The target is a bacterial Rrf2 family transcriptional regulator.

Target sequence: MFSKACEYGIRATLHIAAQSLQGKRVVLPEIAKAIDSPEPFTAKILQQLAKNKLVQSNKGPNGGFSISEKDLERIKLKDLVLAIDGEGLFTECGLGLKTCDELAPCPIHHTFKPIRTQIIAMLETTSLKTLSSQLEAGDAVLKV

Starting minibinder sequence: NINSPAGKIFARLLALENELKSALRELVRQGKIKGISEEEVMRRVRKFFAPMLRLFAYGEKLNQ

Modelled complex:
Amino acid sequence: MFSKACEYGIRATLHIAAQSLQGKRVVLPEIAKAIDSPEPFTAKILQQLAKNKLVQSNKGPNGGFSISEKDLERIKLKDLVLAIDGEGLFTECGLGLKTCDELAPCPIHHTFKPIRTQIIAMLETTSLKTLSSQLEAGDAVLKV
Amino acid sequence: NINSPAGKIFARLLALENELKSALRELVRQGKIKGISEEEVMRRVRKFFAPMLRLFAYGEKLNQ
């Protein structure tokens, strides 16, 4: 279950990460504009990310959202998915089919499970710093 | 750029999607998938992968 909230949450986080690599904080309206998302929806996602300590939220005139240099290396994409969508992507049938159960396996589950495992591995090994460096170089990968 | 981290992930996701589609077509051919059309199965596979593919697309657009 890779929800719209998760997709936009990752895009928002990567934008914040790219700005943090330049030593900059970024405010909600700028984030919302960068990812083409309504401010209220974006605010809800950012509140959730801040609650899970995946972004830093600072108040006041010089405030905004940032990610520390340590967290840019430490945080993986899996951490974002867990914070926004929970464990569903990692444990459930992602195709919305009636039953995918280890004890009563359907043929689709047997085919899907190895693929899901490989997706999880990619999410576990992909840091914010790795992806955000491409965004800083002016690539448009996240504008979609 | 396929050699970038995002490009490598994108290419791998495409390969995984094609692998899943291919395997599920075989299950449909064998009559092992019931209560759902092949077309709907493939639509669900695409729906599952599309958000990830959009995220990792380097300079490309995916099903907007």
């Amino acid at each position: 279950m890779f929800s719209k909230a998760c997709e936009y949450g990752i895009r928002a986080t990567l934008h914040i990460a790219a700005q943090s690599l330049q030593g900059k904080r970024v405010v909600l309206p700028e984030i919302a504009k960068a990812i083409d998302s309504p401010e209220p929806f974006t605010a809800k996602i950012l509140q959730q990310l801040a609650k899970n300590k995946l972004v830093q939220s600072n108040k006041g005139p010089n405030g905004g959202f940032s990610i520390s240099e340590k967290d840019l290396e430490r945080i993986k994409l899996k951490d974002l998915v867990l914070a926004i969508d929970g464990e569903g992507l990692f444990t459930e049938c992602g195709l919305g089919l009636k039953t995918c159960d280890e004890l009563a396996p359907c043929p689709i589950h047997h085919t899907f499970k190895p693929i899901r495992t490989q997706i999880i591995a990619m999410l576990e090994t992909t840091s914010l710093k790795t992806l955000s460096s491409q965004l800083e170089a002016g690539d448009a990968v996240l504008k979609v | 750029n396929i050699n970038s981290p995002a490009g490598k992930i994108f290419a791998r996701l495409l390969a995984l999607e094609n692998e899943l589609k291919s395997a599920l077509r075989e299950l449909v051919r064998q009559g092992k998938i019931k209560g759902i059309s092949e077309e709907e199965v493939m639509r669900r596979v695409r729906k599952f992968f599309a958000p990830m593919l959009r995220l990792f697309a380097y300079g490309e657009k995916l099903n907007q």

All structures and effects on binding described here are computed predictions, not measurements.

## Mutant 1: Asn1Ser

Asn1Ser registers as a possible gain in predicted affinity. Neither side chain makes lasting contact with the target from the binder's N-terminal loop, so the contacts do not explain the gain. This mutant becomes the incumbent, the design on which further changes are made.

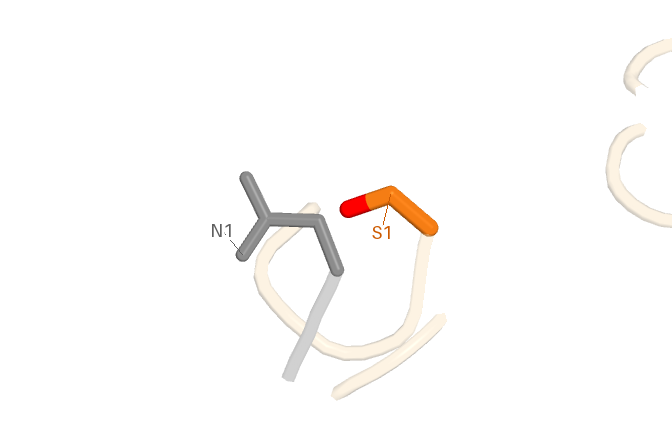
Asn1Ser, with the old side chain gray and the new one orange; target residues, blue in the close-ups, are too distant to appear here. Dashes in these pictures mark polar contacts in a single prediction; the discussion ignores those that don't recur across predictions.

## Mutant 2: Gly59Ala and Glu60Asp

Gly59Ala and Glu60Asp together make the binder superior to the incumbent in predicted binding. In helix 2, Gly59 grazes the target's Leu135, whereas Ala59 grazes its Leu14; position 60 stays out of contact. Alanine generally stabilizes a helix better than glycine, which may help, but neither change is tested alone. Both are carried forward.

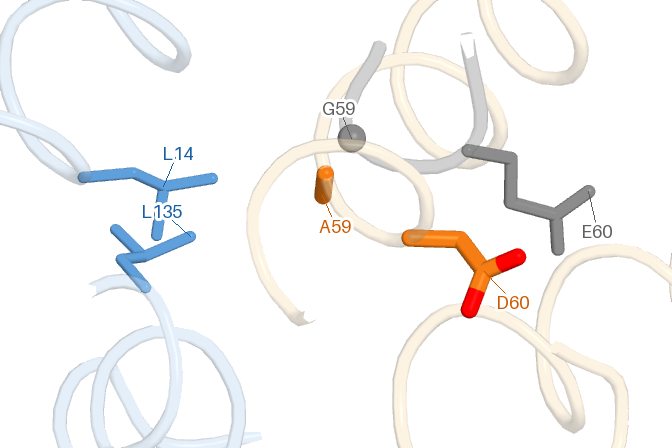
Gly59Ala and Glu60Asp, with the target's Leu14 and Leu135.

## Mutant 3: Pro5Thr and Val45Trp

With Pro5Thr and Val45Trp, modelled binding appears greatly diminished. Threonine keeps proline's contact with the target's Thr130. In helix 2, Val45 rests against the target's Leu95, but tryptophan meets its Gly94 and Ile108 instead, and helix 1 loses contacts with its Pro107, Thr111 and Met122. The large indole may displace the neighboring helix, though the loss of proline could also matter. Neither change is kept.

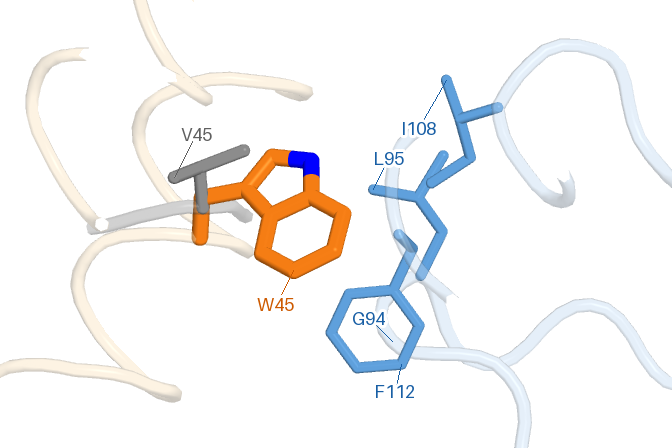
Val45Trp, with the target's Gly94, Leu95, Ile108 and Phe112.

## Mutant 4: Ala23Leu and Leu24Lys

Ala23Leu and Leu24Lys leave a much weaker predicted binder. Within helix 1, Leu23 sits more firmly against the target's Thr111 than alanine does, but Lys24 gives up leucine's hold on the target's Ile108 and Thr111. A charged side chain is a poor match for this largely nonpolar patch, making Leu24Lys the likelier cause. The incumbent stands.

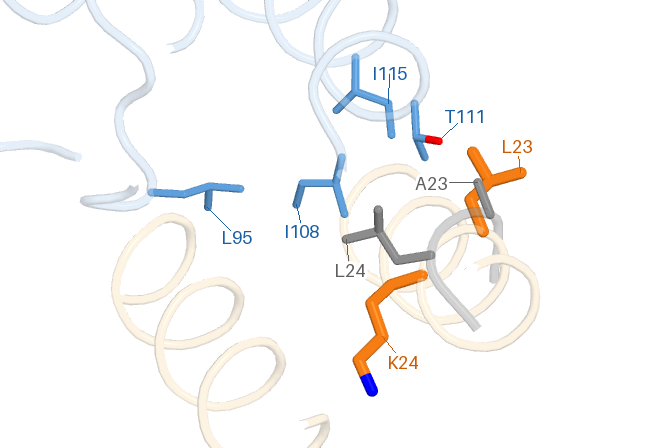
Leu24Lys and Ala23Leu, with the target's Leu95, Ile108, Thr111 and Ile115.

## Mutant 5: Ile9Ala and Arg54His

Swapped into the incumbent, Ile9Ala and Arg54His impair predicted binding. Ile9, in helix 1, covers the target's Met122 and Thr126, while alanine only skims Met122. Arg54, in helix 2, forms a salt bridge with the target's Glu7, which the shorter, mostly neutral histidine does not replace. Either loss could account for the result, and both changes are dropped.

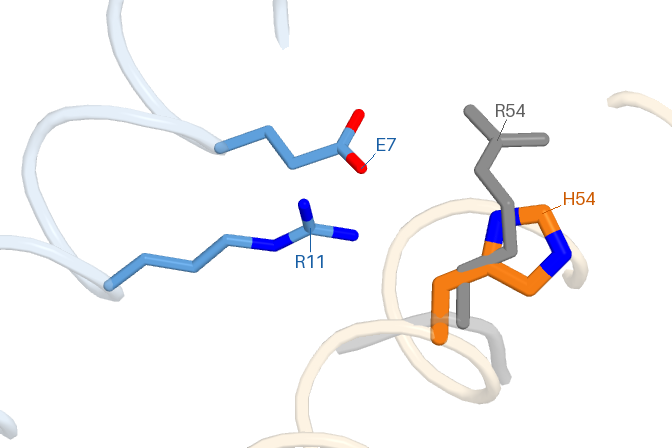
Arg54His, with the target's Glu7 and Arg11.

## Mutant 6: Phe48Val and Leu55Asn

Phe48Val with Leu55Asn signals a possible loss of predicted affinity. From helix 2, Phe48 fills a hydrophobic site formed by the target's Met1, Leu89, Gly94, Leu95, Phe112 and Ile119; valine reaches only Leu95 and Phe112. Asn55 loses leucine's contact with the target's Phe2 but hydrogen-bonds to its Glu7 backbone and Arg11. These bonds apparently cannot repay the nonpolar contact lost across the two positions, and the pair is discarded.

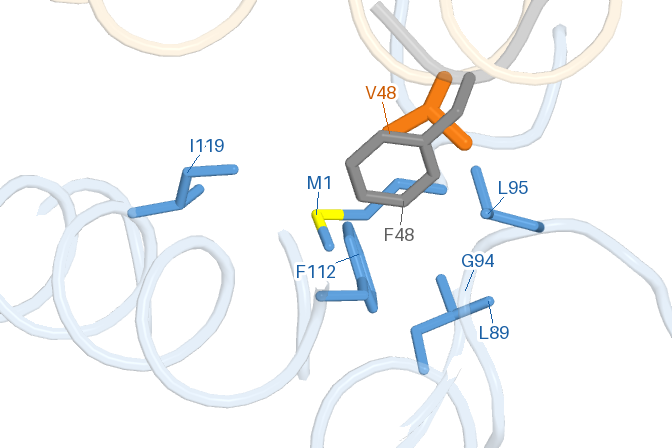
Phe48Val, with the target's Met1, Leu89, Gly94, Leu95, Phe112 and Ile119.

## Mutant 7: Tyr58Phe

In predicted binding, Tyr58Phe puts the binder on par with the incumbent. Removing the hydroxyl from this helix 2 residue ends a hydrogen bond to the backbone of the target's Ala34. The ring still lies against the target's Arg11 and now meets its Ile35, so the bond seems dispensable or offset by the new contact. Tyrosine stays.

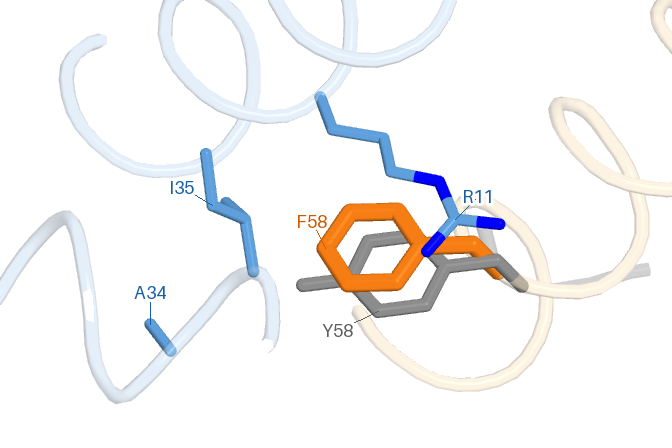
Tyr58Phe, with the target's Arg11, Ala34 and Ile35.

## Mutant 8: Leu16Ile and Leu27Phe

In the presence of Leu16Ile and Leu27Phe, computed binding falls sharply. Ile16 keeps leucine's partners, the target's Ile115 and Gln118. Phe27 extends beyond the target's Pro107 to its Ile108 and Thr111, while the binder's Leu20 and Leu24 both lose Thr111. The ring may crowd its neighbors, or the β-branched isoleucine may sit badly in helix 1. Both changes are rejected.

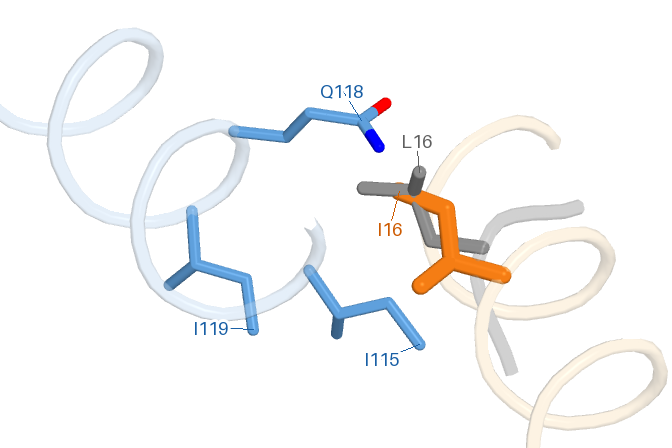
Leu16Ile, with the target's Ile115, Gln118 and Ile119.

## Mutant 9: Ile9Leu

Ile9Leu leaves an equally good binder by prediction. Leucine retains the target's Met122 but lets go of its Thr126. Taken with Ile9Ala, this suggests that covering Met122 matters more than the exact branching of the side chain. The incumbent keeps isoleucine.

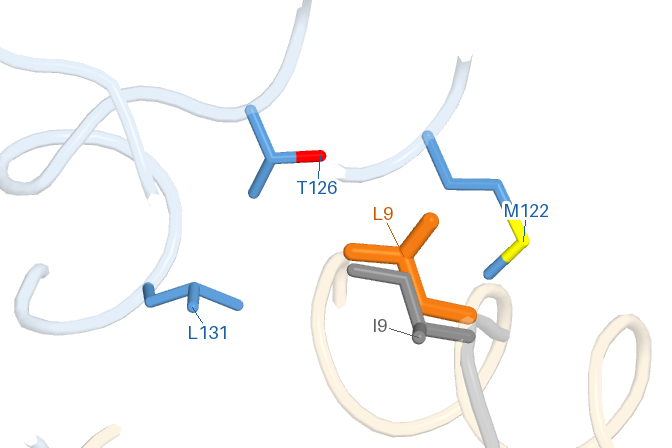
Ile9Leu, with the target's Met122, Thr126 and Leu131.

## Mutant 10: Glu19Trp and Leu62Arg

Introduced together, Glu19Trp and Leu62Arg do not appreciably alter predicted binding. In helix 1, Trp19 lies against the target's Thr111 and Ile115, where glutamate only brushes Ile115. Near the end of helix 2, position 62 trades light contact with the target's Gln134 and Leu135 for light contact with its Leu14 and Ala18. Both positions seem peripheral enough to accept very different chemistry, and neither change is retained.

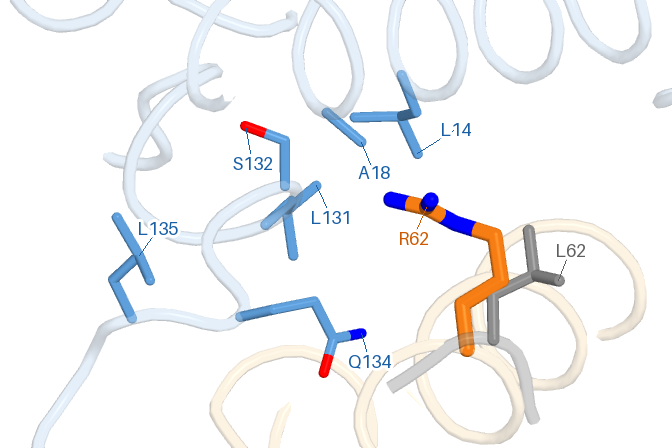
Leu62Arg, with the target's Leu14, Ala18, Leu131, Ser132, Gln134 and Leu135.

## Mutant 11: Glu19Lys and Tyr58Phe

Glu19Lys with Tyr58Phe looks neutral for predicted affinity. Lys19 leans on the target's Ile115, presumably through its methylene chain, and Phe58 again exchanges the bond to the target's Ala34 for contact with its Ile35. Since Tyr58Phe alone is neutral, the sign of the charge at position 19 appears to matter little. The incumbent is unchanged.

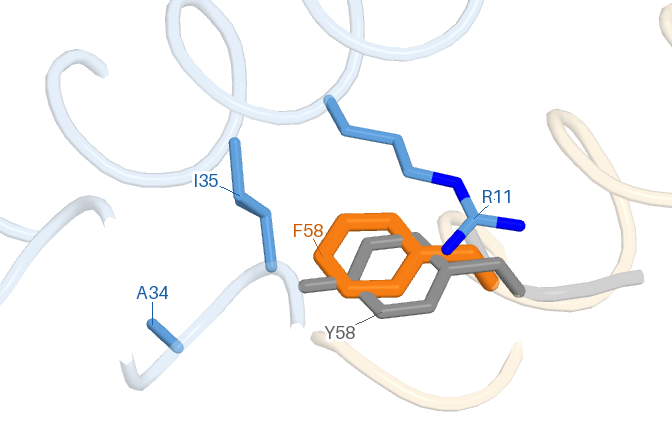
Tyr58Phe, with the target's Arg11, Ala34 and Ile35.

## Mutant 12: Val28Phe and Leu55Val

Val28Phe and Leu55Val give a binder whose expected affinity matches the incumbent's. Position 28, in helix 1, does not engage the target with either side chain. Val55 preserves leucine's contacts with the target's Phe2 and Ile10 and also meets its Glu7, so a smaller nonpolar residue seems sufficient here. Neither change goes forward.

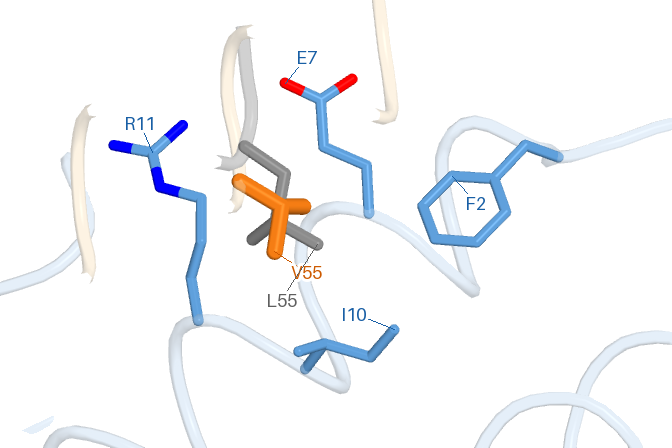
Leu55Val, with the target's Phe2, Glu7, Ile10 and Arg11.

## Mutant 13: Arg44Leu and Pro51Asn

With Arg44Leu and Pro51Asn, both in helix 2, modelled binding appears unaffected. Leu44 keeps contact with the target's Leu97 but cannot make arginine's hydrogen bonds to the backbone of its Leu95 and Gly96. Asn51 settles against the target's Phe2 and Glu7, which proline only grazes, and hydrogen-bonds to the Phe2 backbone. Gain and loss may cancel, or both may be minor. The incumbent remains.

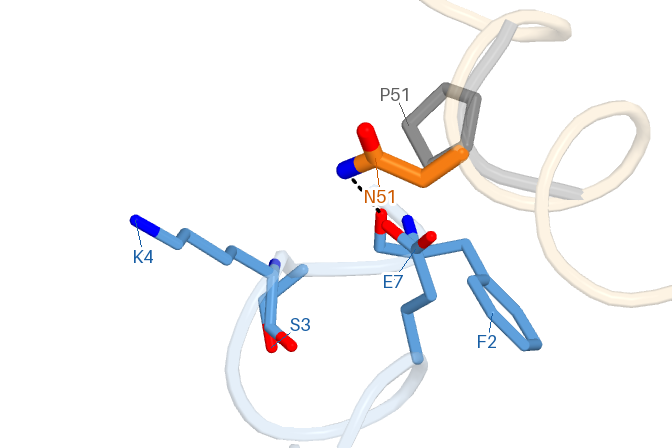
Pro51Asn, with the target's Phe2, Ser3, Lys4 and Glu7.

## Mutant 14: Phe56Tyr and Leu62Tyr

Phe56Tyr and Leu62Tyr leave the binder far weaker in the prediction. Tyr62 is more engaged than leucine, meeting the target's Leu14, His15, Ala18 and Ser132 and hydrogen-bonding to His15 and, through its backbone, Gln134. Tyr56 keeps phenylalanine's partners, the target's Leu77 and Leu131, so these contacts do not explain the drop. Burying a hydroxyl between those leucines may be costly, although strain from Tyr62 cannot be excluded. Both changes are dropped.

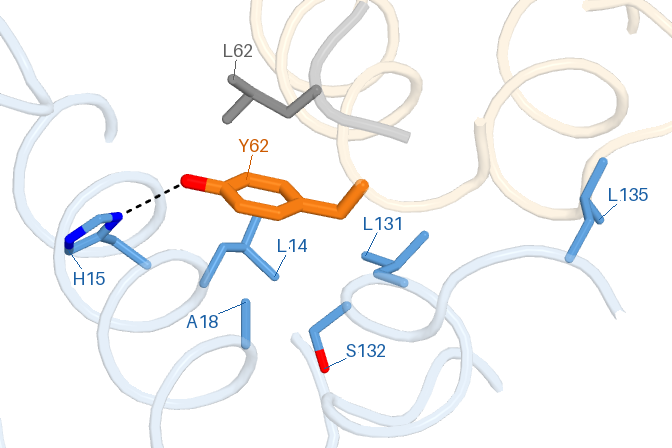
Leu62Tyr, with the target's Leu14, His15, Ala18, Leu131, Ser132 and Leu135.

## Mutant 15: Lys8Arg and Leu55Val

Placed in the incumbent, Lys8Arg and Leu55Val leave predicted binding about the same. Position 8, in helix 1, stays positively charged and clear of the target. Val55 again meets the target's Phe2, Glu7 and Ile10, supporting the view that valine can stand in for leucine. Neither change is adopted.

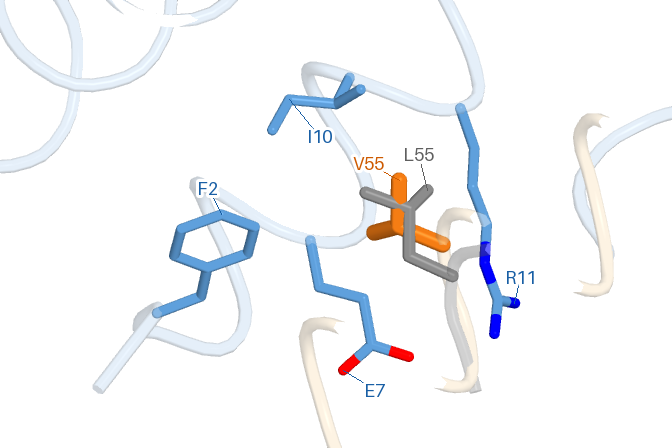
Leu55Val, with the target's Phe2, Glu7, Ile10 and Arg11.

## Mutant 16: Arg12Gln

Arg12Gln shows no clear effect on predicted affinity. Arg12 hydrogen-bonds from helix 1 to the target's Gln118, whereas glutamine finds no lasting partner. The bond seems to contribute little, perhaps because water can satisfy the same groups. Arginine stays.

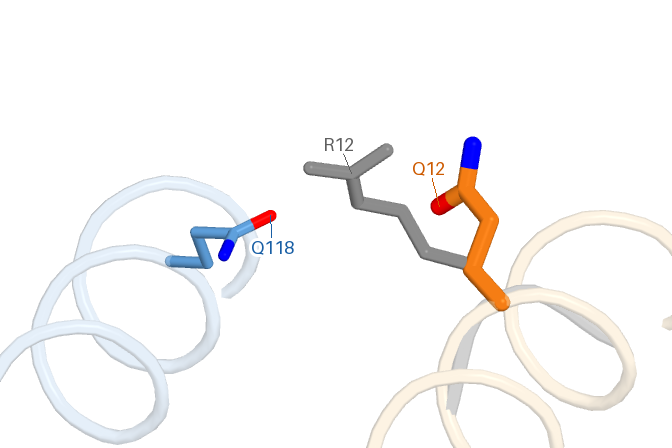
Arg12Gln, with the target's Gln118.

## Mutant 17: Ala6Gly and Arg44Ser

In binding the target, Ala6Gly and Arg44Ser are predicted to make the binder superior to the incumbent. Gly6, like alanine, only skims the target's Leu131. Ser44 loses the hydrogen bond to the target's Gly96 but keeps the one to its Leu95 backbone, along with contact to its Leu97. Elsewhere, the binder's Ser4, Ile36 and Leu55 gain contact with the target's Leu135, Leu97 and Arg11, respectively. Smaller residues may let the binder settle closer, though neither change can be credited alone. Both are carried forward.

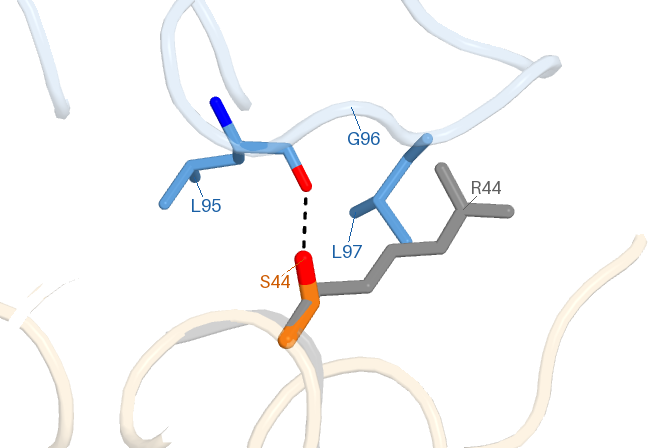
Arg44Ser, with the target's Leu95, Gly96 and Leu97.

## The final design

The best design overall is mutant 17, which carries Asn1Ser, Ala6Gly, Arg44Ser, Gly59Ala and Glu60Asp. It is predicted to bind far better than the starting design, with a confidently modelled interface.

Final sequence: SINSPGGKIFARLLALENELKSALRELVRQGKIKGISEEEVMRSVRKFFAPMLRLFAYADKLNQ

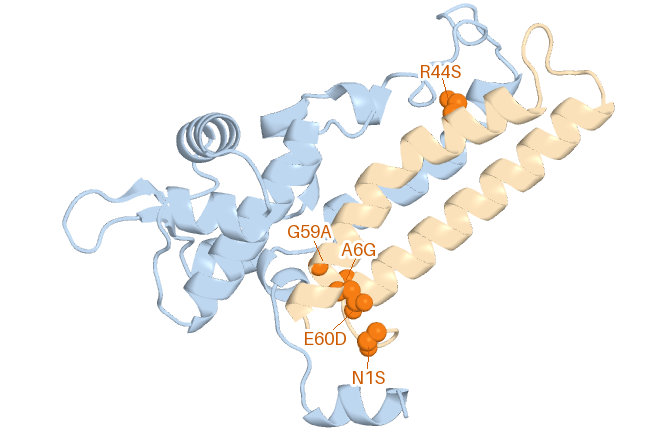
The final complex, with the target pale blue, the binder pale orange and side chains that differ from the start as orange spheres.

## What this target wants

The predictions favor a hydrophobic face spread over both binder helices. Helix 1 supplies aliphatic side chains: isoleucine or leucine at position 9 for the target's Met122, and leucines at 13, 16, 20, 24 and 27 along the target's surface from Met122 to Pro107. In helix 2, they favor a compact Val45, phenylalanine at 48 for the site around the target's Leu89, Leu95 and Phe112, leucine or valine at 55 for its Phe2 and Ile10, and phenylalanine at 56 for its Leu77 and Leu131. The binder's Arg54 supplies a complementary charge for the target's Glu7.

Binder positions 8, 12, 19, 28 and 58 tolerate the changes tried, and the hydrogen bonds from 12 and 58 seem optional. The predicted gains come with small residues at or outside the edge of the interface.

The predictions argue against charge at binder position 24, shrinking 9 or 48, extra bulk at 27 or 45, and a hydroxyl at 56. Each warning rests on a double mutant and is therefore an inference. Across these mutants, new contacts seem to count for little when the existing hydrophobic fit is disturbed.